Nanobody substitutions on a lysine-rich helix and loop surface of a CheY-like protein

The difficulty of this site is that it asks for two kinds of chemistry at once. A helix and the loop after it expose a small oily patch of methionine, isoleucine and phenylalanine, which rewards nonpolar side chains. Around that patch stand an arginine and several lysines, which disfavor unpaired positive charge, and the loop also offers backbone groups that need hydrogen-bonding partners. A binder has to cover the oil, respect the charge and satisfy the backbone together.

The target is the chemotaxis response regulator CheY from Chitinophaga, possibly one domain of a longer protein. CheY proteins are best known for relaying chemotaxis signals to the flagellar motor. The binder is a nanobody, and both chains are numbered sequentially as shown. All structures and binding outcomes described here come from computation; none was measured.

Target sequence: MIKSILLIDDDADEISILNEAVEMAGSDSTCDWAEGAEKAYGVLRITKPDLILLDYNMPGADGLMCLTEIKKKKELQHIPVIMYSTCINFDMQREAMIKGAFRCIQKPASVYDLVKELKYLFAEV

Starting nanobody: QVQLVESGGGLAQAGGSLRLSCAASGRLSSIKTMAWFRQPPGKEREFVAAGRSDMDFTYYADSVKGRFTISRDNAKNTVYLQMNSLKPEDTAVYYCAASTGRSMTDAENFDYWGQGTQVTVSS

Co-folded model of the target and the binder:
């Protein structure tokens, strides 16, 4: 059961969108936000979310490198990480899967599509 | 606890084939990734091939891609490495490894290891 979600994304609008979608999905999951990889490492030192949504294309910090660093930590490597970005091509998906991502999701165009993705993820994870 | 036992190693001629087996036992439900690594004489252990537990996603080192195939027999809890078109450079001790995580290529992320099986490829 997913009770806590960490969003790693340097766009503040994304946490508002995620919170709305979680509520519309009928989930009581809480969502935390980390503005970029360095903030995420700080959060992950003191909390362990049930699911991580990680923006692949963060300015200044490669999402793939962030994924790799998370998966190096024994206490974190079990947490499913979903790569979550507006642009994901086949090579990007393949590299993320090799580095330990649970799955890759292109950011949906609408909140309703995000709700569908979240419901699928909650049943799968 | 997970135990991994390799078999199927031995001597092969260049251009020949071998199939390695890795029999897994113990608490397998937490295992997300199975892999093969090898240690050539005098070199560090290197990645060969890996697959997610149901083999729905597999990945190969460039040096073996197209020649080696990783697969699984779910009924026997056994992972295989089919090694075709063998080269002398494939000579190594081959290790089966298992991880509770999904990272596929970094040896440090694998929790369980077999004892290894020697493969020797002569010209």
């Amino acid at each position: 059961m997913i009770k806590s979600i960490l969003l790693i994304d340097d766009d503040a609008d994304e946490i508002s969108i995620l919170n709305e979608a979680v509520e519309m999905a009928g989930s009581d999951s809480t969502c935390d936000w980390a503005e970029g990889a360095e903030k995420a490492y700080g959060v992950l030192r003191i909390t362990k979310p049930d699911l991580i949504l990680l923006d692949y294309n963060m300015p200044g910090a490669d999402g793939l490198m962030c994924l790799t660093e998370i998966k190096k930590k024994k206490e974190l490597q079990h947490i499913p990480v979903i790569m979550y970005s507006t642009c994901i091509n086949f090579d990007m998906q393949r590299e993320a899967m090799i580095k330990g991502a649970f799955r890759c999701i292109q950011k949906p165009a609408s909140v309703y599509d995000l709700v569908k993705e979240l419901k699928y993820l909650f049943a799968e994870v | 606890q997970v135990q991994l036992v390799e078999s199927g190693g031995g001597l092969a001629q260049a251009g020949g084939s071998l199939r390695l087996s890795c029999a897994a036992s113990g608490r397998l439900s937490s295992i997300k990734t199975m892999a093969w690594f090898r240690q050539p004489p005098g070199k560090e252990r290197e990645f060969v091939a890996a697959g997610r537990s149901d083999m729905d996603f597999t990945y190969y080192a460039d040096s073996v891609k197209g020649r080696f195939t990783i697969s699984r027999d779910n009924a026997k809890n056994t992972v295989y490495l089919q090694m075709n078109s063998l080269k002398p450079e494939d000579t190594a001790v081959y290790y089966c490894a298992a991880s509770t995580g999904r990272s596929m290529t970094d040896a440090e992320n694998f929790d369980y290891w077999g004892q290894g099986t020697q493969v020797t490829v002569s010209s």

In the starting model, two nanobody loops did most of the work. In CDR2, the side chain of Arg52 hydrogen-bonded to the backbone of target Met97 and Ala101, Phe57 packed against target Arg94, Met97 and Ile98, and Tyr59 covered Arg94 and Ile98. In CDR3, Arg102 lay against target Gly100 and Phe102, while Met104 packed on Ile98 and paired with it backbone to backbone. Glu108 made a backbone hydrogen bond to target Lys74, and Asp111 formed a salt bridge with the same lysine. Framework Lys65 sat near Arg94, an unfavorable pairing of like charges.

The first variant carried Arg52→Ser/Phe57→Leu in CDR2 and Ser103→Thr in CDR3. Once these were made, the predicted interaction with the target was severely undermined relative to the starting design, which remained the running best. Arg52 had held the loop backbone, Phe57 had covered the oily patch, and Ser103 had only grazed Ile98, Lys99 and Gly100. The variant had no dependable modelled placement, so its new contacts cannot be read. Serine's much shorter side chain may have been unable to replace arginine's reach, but the three changes were not separated.

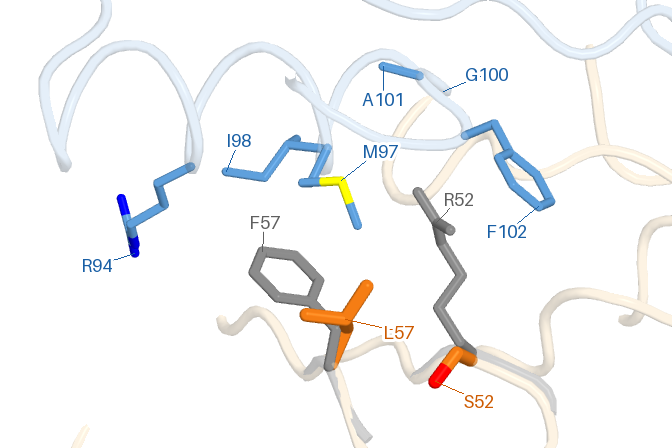
Phe57→Leu and Arg52→Ser laid onto the earlier design's pose, with the old side chains in gray, the new ones in orange and target residues including Arg94, Met97 and Ala101 in blue. Only one of the repeated predictions is pictured each time, with dashes for its possible hydrogen bonds; the description keeps to bonds found in a majority of the models.

The next variant made one CDR2 substitution, Phe57→Met. Introduced into this binder, it had essentially no predicted effect on binding to the target, and the running best was kept. Methionine packed on the same three target residues as phenylalanine had: Arg94, Met97 and Ile98. Nearby, binder Met55 gained contact with target Met97, and the like-charge approach of Lys65 to Arg94 disappeared. Both side chains are large and nonpolar, which probably explains why the exchange was tolerated.

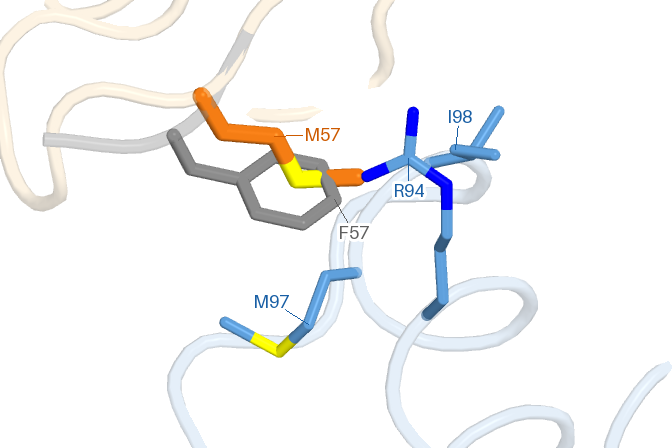
Phe57→Met beside target Arg94, Met97 and Ile98.

Arg52→Gly was then tried alone in CDR2. Binding-wise, this variant was predicted to be greatly impaired, and the running best did not change. Arginine's side chain had hydrogen-bonded to the backbone of target Met97 and Ala101. Glycine has no side chain with which to do so, and the model no longer settled on a reliable arrangement. Because nothing else was altered, the predicted loss belongs to this position, most likely through those missing bonds.

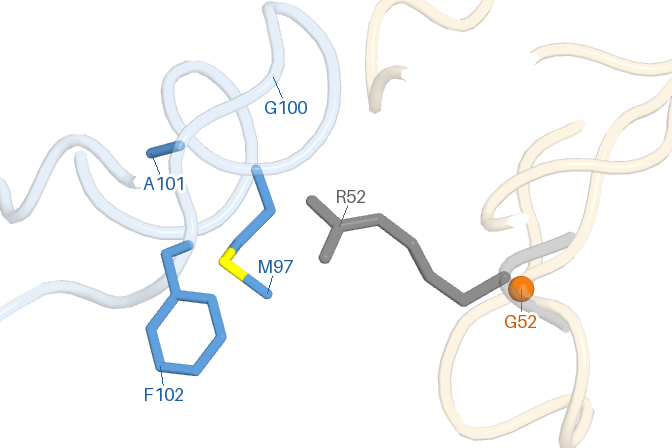
Arg52→Gly laid onto the earlier design's pose, near target Met97, Gly100, Ala101 and Phe102.

Another variant combined Phe57→Asp/Tyr59→Glu in CDR2 with Arg102→Ser in CDR3. Grafting these onto the running best was predicted to loosen its grip on the target badly, so none was kept. Phe57 and Tyr59 had both packed near Arg94 and Ile98, and Arg102 had rested on Gly100 and Phe102. No trustworthy pose emerged to show what replaced those contacts. Negative charge might have appealed to Arg94, but acids are poor substitutes for aromatic rings over Met97 and Ile98, a likely though unisolated reason for the loss.

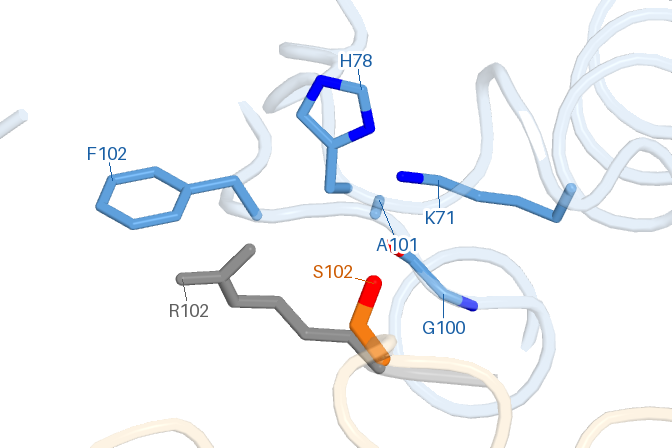
Arg102→Ser laid onto the earlier design's pose, near target Lys71, His78, Gly100 and Phe102.

Arg52→Thr/Phe57→Val in CDR2 were next joined to Arg102→Ser in CDR3. Once they were made, the predicted interaction with the target was again heavily undermined, and the running best stood. The original residues had supplied the backbone hydrogen bonds at Met97 and Ala101, the cover over Arg94, Met97 and Ile98, and the packing on Gly100 and Phe102. The replacements had no well-defined modelled contacts. All three are smaller than what they replaced, so lost reach and lost surface are plausible causes, with no way to apportion them.

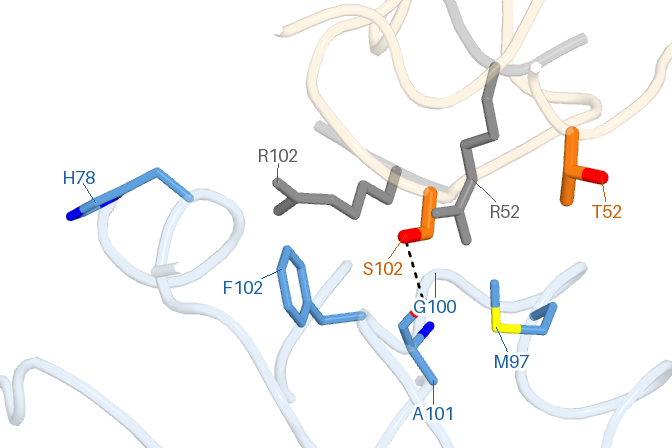
Arg102→Ser and Arg52→Thr near target Met97, Gly100, Ala101 and Phe102.

The following variant held Phe57→Pro/Tyr59→Glu in CDR2 and Ser103→Asp in CDR3. Introduced into this binder, the set was predicted to impair binding to the target strongly, and it was set aside. Phe57 and Tyr59 had again been the packing residues over Arg94, Met97 and Ile98, whereas Ser103 had made only passing contact with Ile98, Lys99 and Gly100. The model gave no firm position for the new side chains. Losing two aromatic rings from an oily patch probably hurt, but the contribution of Asp103 cannot be judged from this combination.

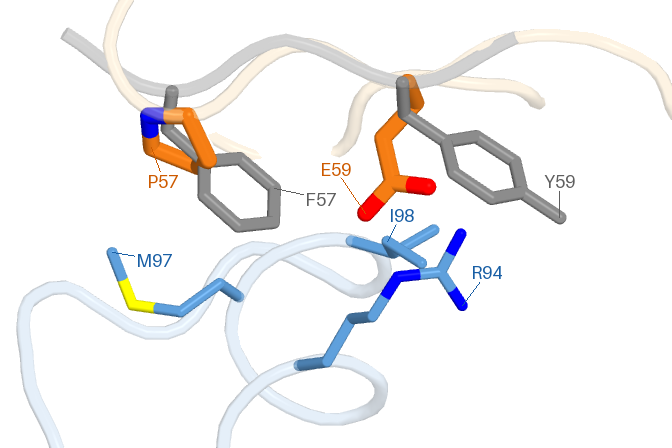
Phe57→Pro and Tyr59→Glu laid onto the earlier design's pose, near target Arg94, Met97 and Ile98.

Ser103→Glu was tested by itself in CDR3. Binding-wise, this variant was predicted to be improved, and it became the running best, so Glu103 was carried forward. Serine had only skimmed the target here, while glutamate packed on target Lys99. Its longer side chain and negative charge both plausibly suit a lysine. Binder Met55 also gained contact with target Met97, so the benefit may not arise wholly at position 103.

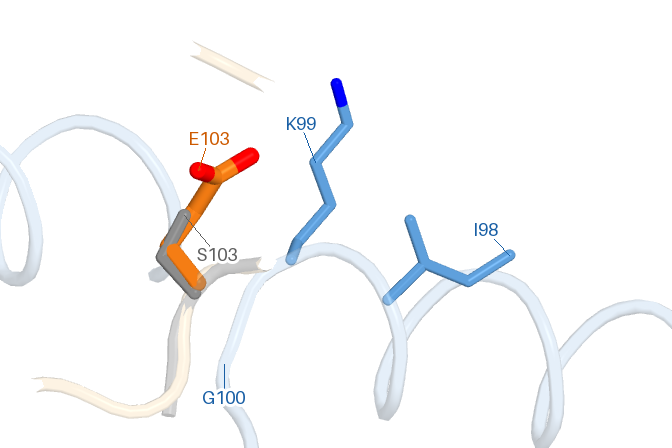
Ser103→Glu near target Ile98, Lys99 and Gly100.

On that background came Tyr59→Ala in CDR2 with Gly101→Lys/Thr105→His in CDR3. Grafting them onto the running best was predicted to loosen its grip on the target greatly, and Tyr59, Gly101 and Thr105 were retained. Some contacts looked favorable: Ala59 still touched Ile98, Lys101 packed on target Gln77 where Gly101 had made no steady contact, Arg52 gained a hydrogen bond to the backbone of Phe102, and Thr58 gained a backbone bond to Arg94. His105, like Thr105, only brushed Ile98. Alanine offers much less surface than tyrosine, which may matter, but the listed contacts do not account for so large a loss.

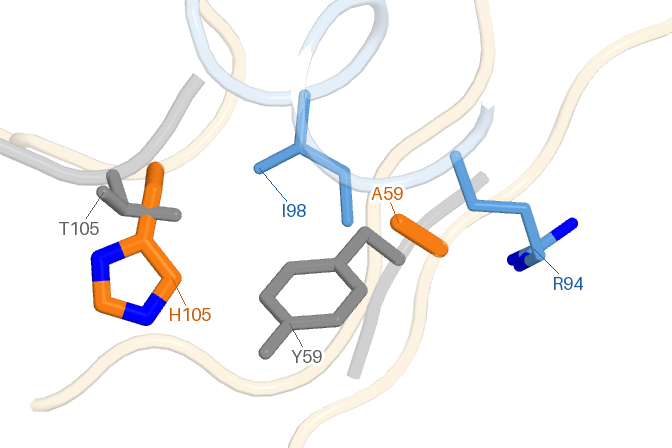
Tyr59→Ala and Thr105→His near target Arg94 and Ile98.

Ser53→Trp/Met55→Val in CDR2 were then combined with Glu103→Pro in CDR3. Once these were made, the predicted interaction with the target was profoundly undermined, and the running best remained in place. Ser53 had no steady contact to lose, but Met55 had packed on Met97 and Glu103 on Lys99. The new arrangement could not be modelled reliably. Tryptophan is far bulkier than serine and may have disturbed the loop, although this variant cannot single it out.

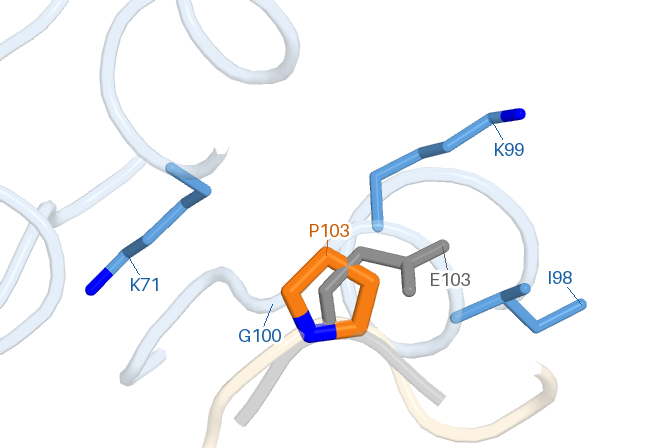
Glu103→Pro near target Lys71, Ile98, Lys99 and Gly100.

Two CDR2 substitutions, Met55→Val/Phe57→Met, were made together next. Introduced into this binder, the pair was predicted to improve binding to the target, and both were carried forward. Val55 kept the contact with target Met97, and Met57 kept those with Arg94, Met97 and Ile98. Thr58 also gained a backbone hydrogen bond to Arg94. Oily contacts were thus preserved while a polar one was added, which may explain the gain, though the pair does not show which change mattered.

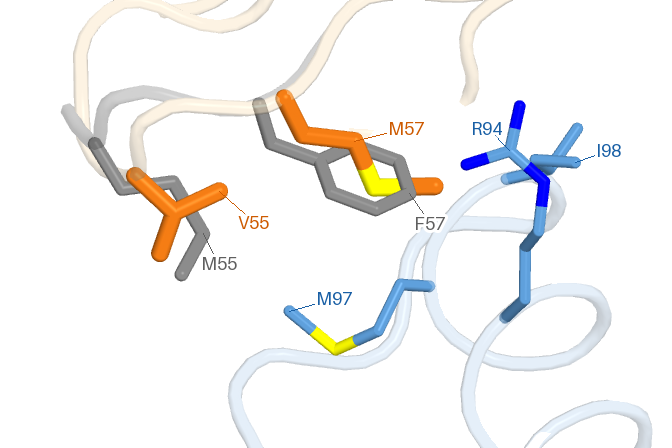
Phe57→Met and Met55→Val near target Arg94, Met97 and Ile98.

Thr58→Ile in CDR2 was paired with Asn109→Lys in CDR3. Binding-wise, this variant was predicted to be severely impaired, and the running best was left as it was. Thr58's backbone bond to Arg94 disappeared, and Ile58 made no steady contact in its place. Lys109 still only grazed Lys71 and Gln77, having lost the light touch on Lys72. Met57 let go of Ile98, and Lys65 again approached Arg94. Another positive charge beside target lysines is a likely handicap, but the two substitutions were not tested apart.

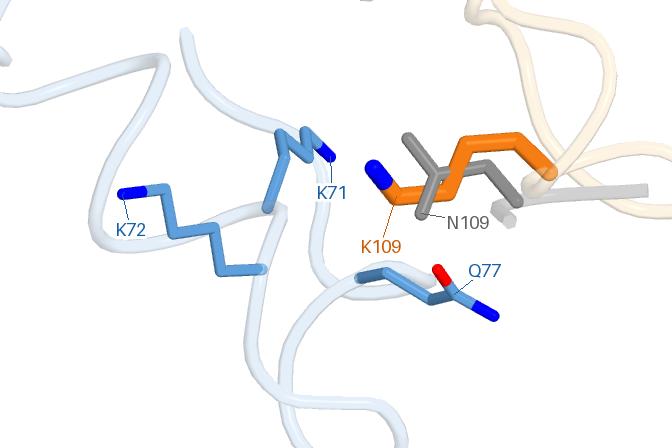
Asn109→Lys near target Lys71, Lys72 and Gln77.

Met57→Phe in CDR2 was joined by Met104→Tyr/Asn109→His in CDR3. Grafting these onto the running best was predicted to loosen its grip on the target markedly, and none was adopted. Met57 had covered the oily patch, Met104 had both packed on Ile98 and paired with its backbone, and Asn109 had lightly touched Lys71, Lys72 and Gln77. The replacements found no settled pose. Phenylalanine had served at position 57 in earlier designs, so it is not an obvious culprit; replacing oily Met104 with a more polar, bulkier tyrosine may be.

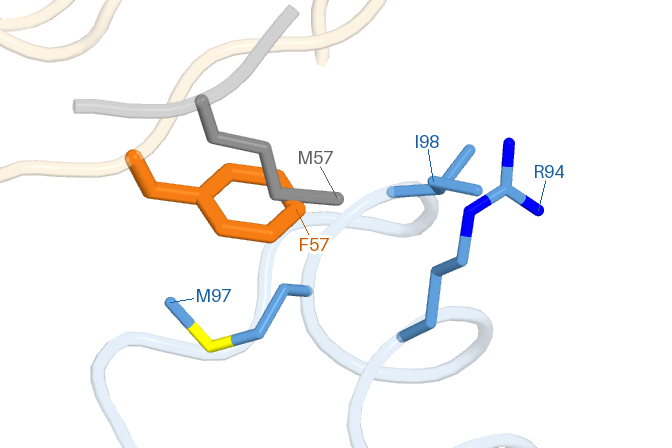
Met57→Phe near target Arg94, Met97 and Ile98.

Three CDR3 substitutions followed: Glu103→Gln/Glu108→Gln/Asn109→Arg. Once they were made, the predicted interaction with the target was badly undermined, and the running best held. Gln103 still packed on Lys99, but Gln108 lost the slight contact Glu108 had made with Lys74, while Arg109 packed on Lys72. Together the changes removed two negative charges and added a positive one opposite a lysine-rich surface, a plausible electrostatic penalty shared among all three.

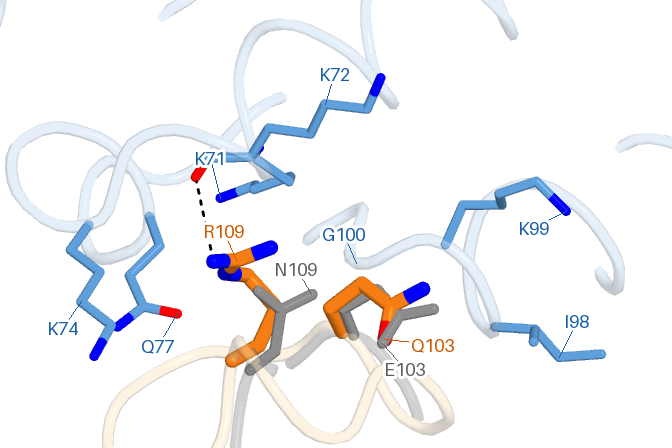
Asn109→Arg and Glu103→Gln near target Lys71, Lys72, Lys74, Gln77 and Lys99.

Ser53→Trp in CDR2 returned with Glu103→Pro in CDR3, now with Val55 already present. Introduced into this binder, the pair was predicted to impair binding to the target strongly, and Ser53 and Glu103 were kept. Ser53 had made no steady contact, and Glu103 had packed on Lys99. Neither replacement could be placed with confidence. The bulk of Trp53 remained a possible cause, as did the loss of glutamate's charge near Lys99.

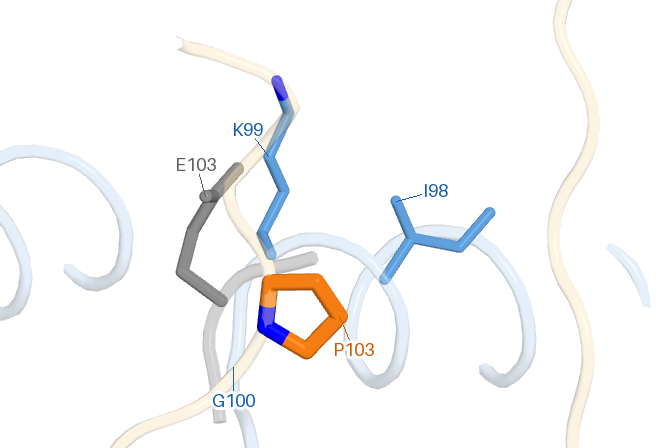
Glu103→Pro laid onto the earlier design's pose, near target Ile98, Lys99 and Gly100.

Thr33→Val in CDR1 was combined with Gly101→Ser/Glu103→Pro in CDR3. Binding-wise, this variant was predicted to be improved, and all three substitutions entered the running best. Residue 33 made no steady target contact before or after. Ser101 packed on Gln77, where glycine had not, and Pro103 packed on Lys71, Lys99 and Gly100, a broader footprint than Glu103 had on Lys99 alone. Asn109 gained a side-chain hydrogen bond to the backbone of Lys71. This wider contact may explain the gain, which belongs to the set. It also shows that proline at 103 can be accommodated when Ser53 is left alone.

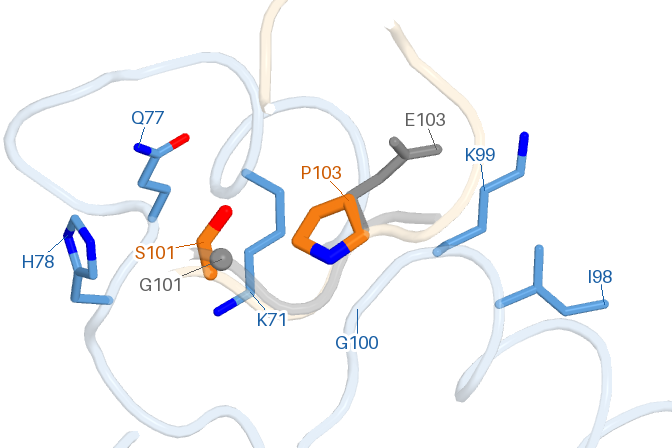
Glu103→Pro and Gly101→Ser near target Lys71, Gln77, His78, Lys99 and Gly100.

Met57→Gly in CDR2 was tried with Ser101→Asn in CDR3. Grafting them onto the running best was predicted to loosen its grip on the target drastically, so Met57 and Ser101 stayed. Met57 had packed on Arg94, Met97 and Ile98, and Ser101 on Gln77. No dependable pose showed how the substitutes sat. Glycine has no side chain to cover the oily patch, a probable reason, though the effect of Asn101 was not isolated.

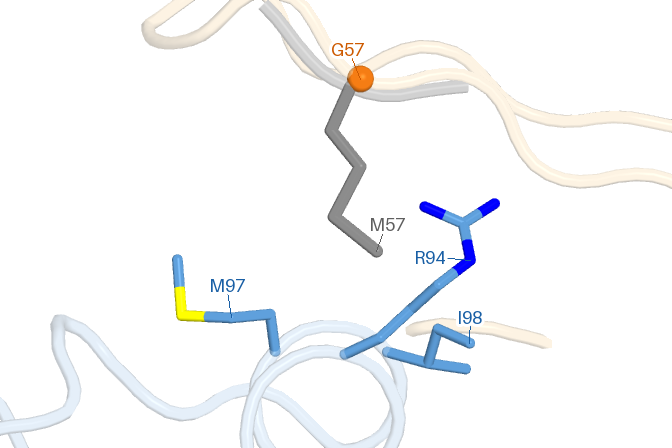
Met57→Gly laid onto the earlier design's pose, near target Arg94, Met97 and Ile98.

The overall best was therefore the Thr33→Val/Gly101→Ser/Glu103→Pro variant. Relative to the starting nanobody it carries Thr33→Val, Met55→Val, Phe57→Met, Gly101→Ser and Ser103→Pro, and it is predicted to bind far better.

Best nanobody: QVQLVESGGGLAQAGGSLRLSCAASGRLSSIKVMAWFRQPPGKEREFVAAGRSDVDMTYYADSVKGRFTISRDNAKNTVYLQMNSLKPEDTAVYYCAASTSRPMTDAENFDYWGQGTQVTVSS

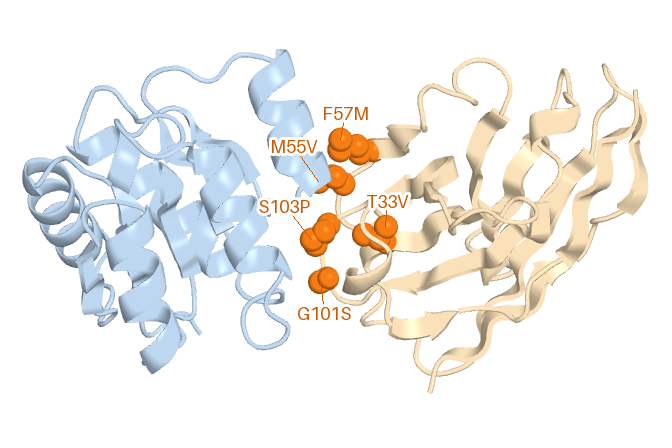
The whole complex, with the target in pale blue, the nanobody in pale orange and the side chains that differ from the start as orange spheres.

For this target, the predictions favor a binder that keeps arginine at position 52, whose side chain reaches the backbone of Met97 and Ala101; glycine alone there was enough to cost it dearly. Position 57 wants a large nonpolar side chain over Arg94, Met97 and Ile98. Methionine and phenylalanine both served, while smaller, acidic or proline replacements appeared only in losing combinations. Valine at 55, tyrosine at 59 and methionine at 104 complete the oily contact, and the backbone of Thr58 adds a bond to Arg94.

In CDR3, position 103 rewards contact with Lys99: glutamate helped alone, and proline did so alongside Ser101 and Val33. Ser101 meets Gln77, and Asn109 is best left able to hydrogen-bond near Lys71. Arg102 is worth keeping for its packing on Gly100 and Phe102, despite lying close to Lys71. The things to avoid, with less certainty because they were tested in groups, are tryptophan at 53, acids at 57 and 59, and extra positive charge at 109 facing the target's lysines.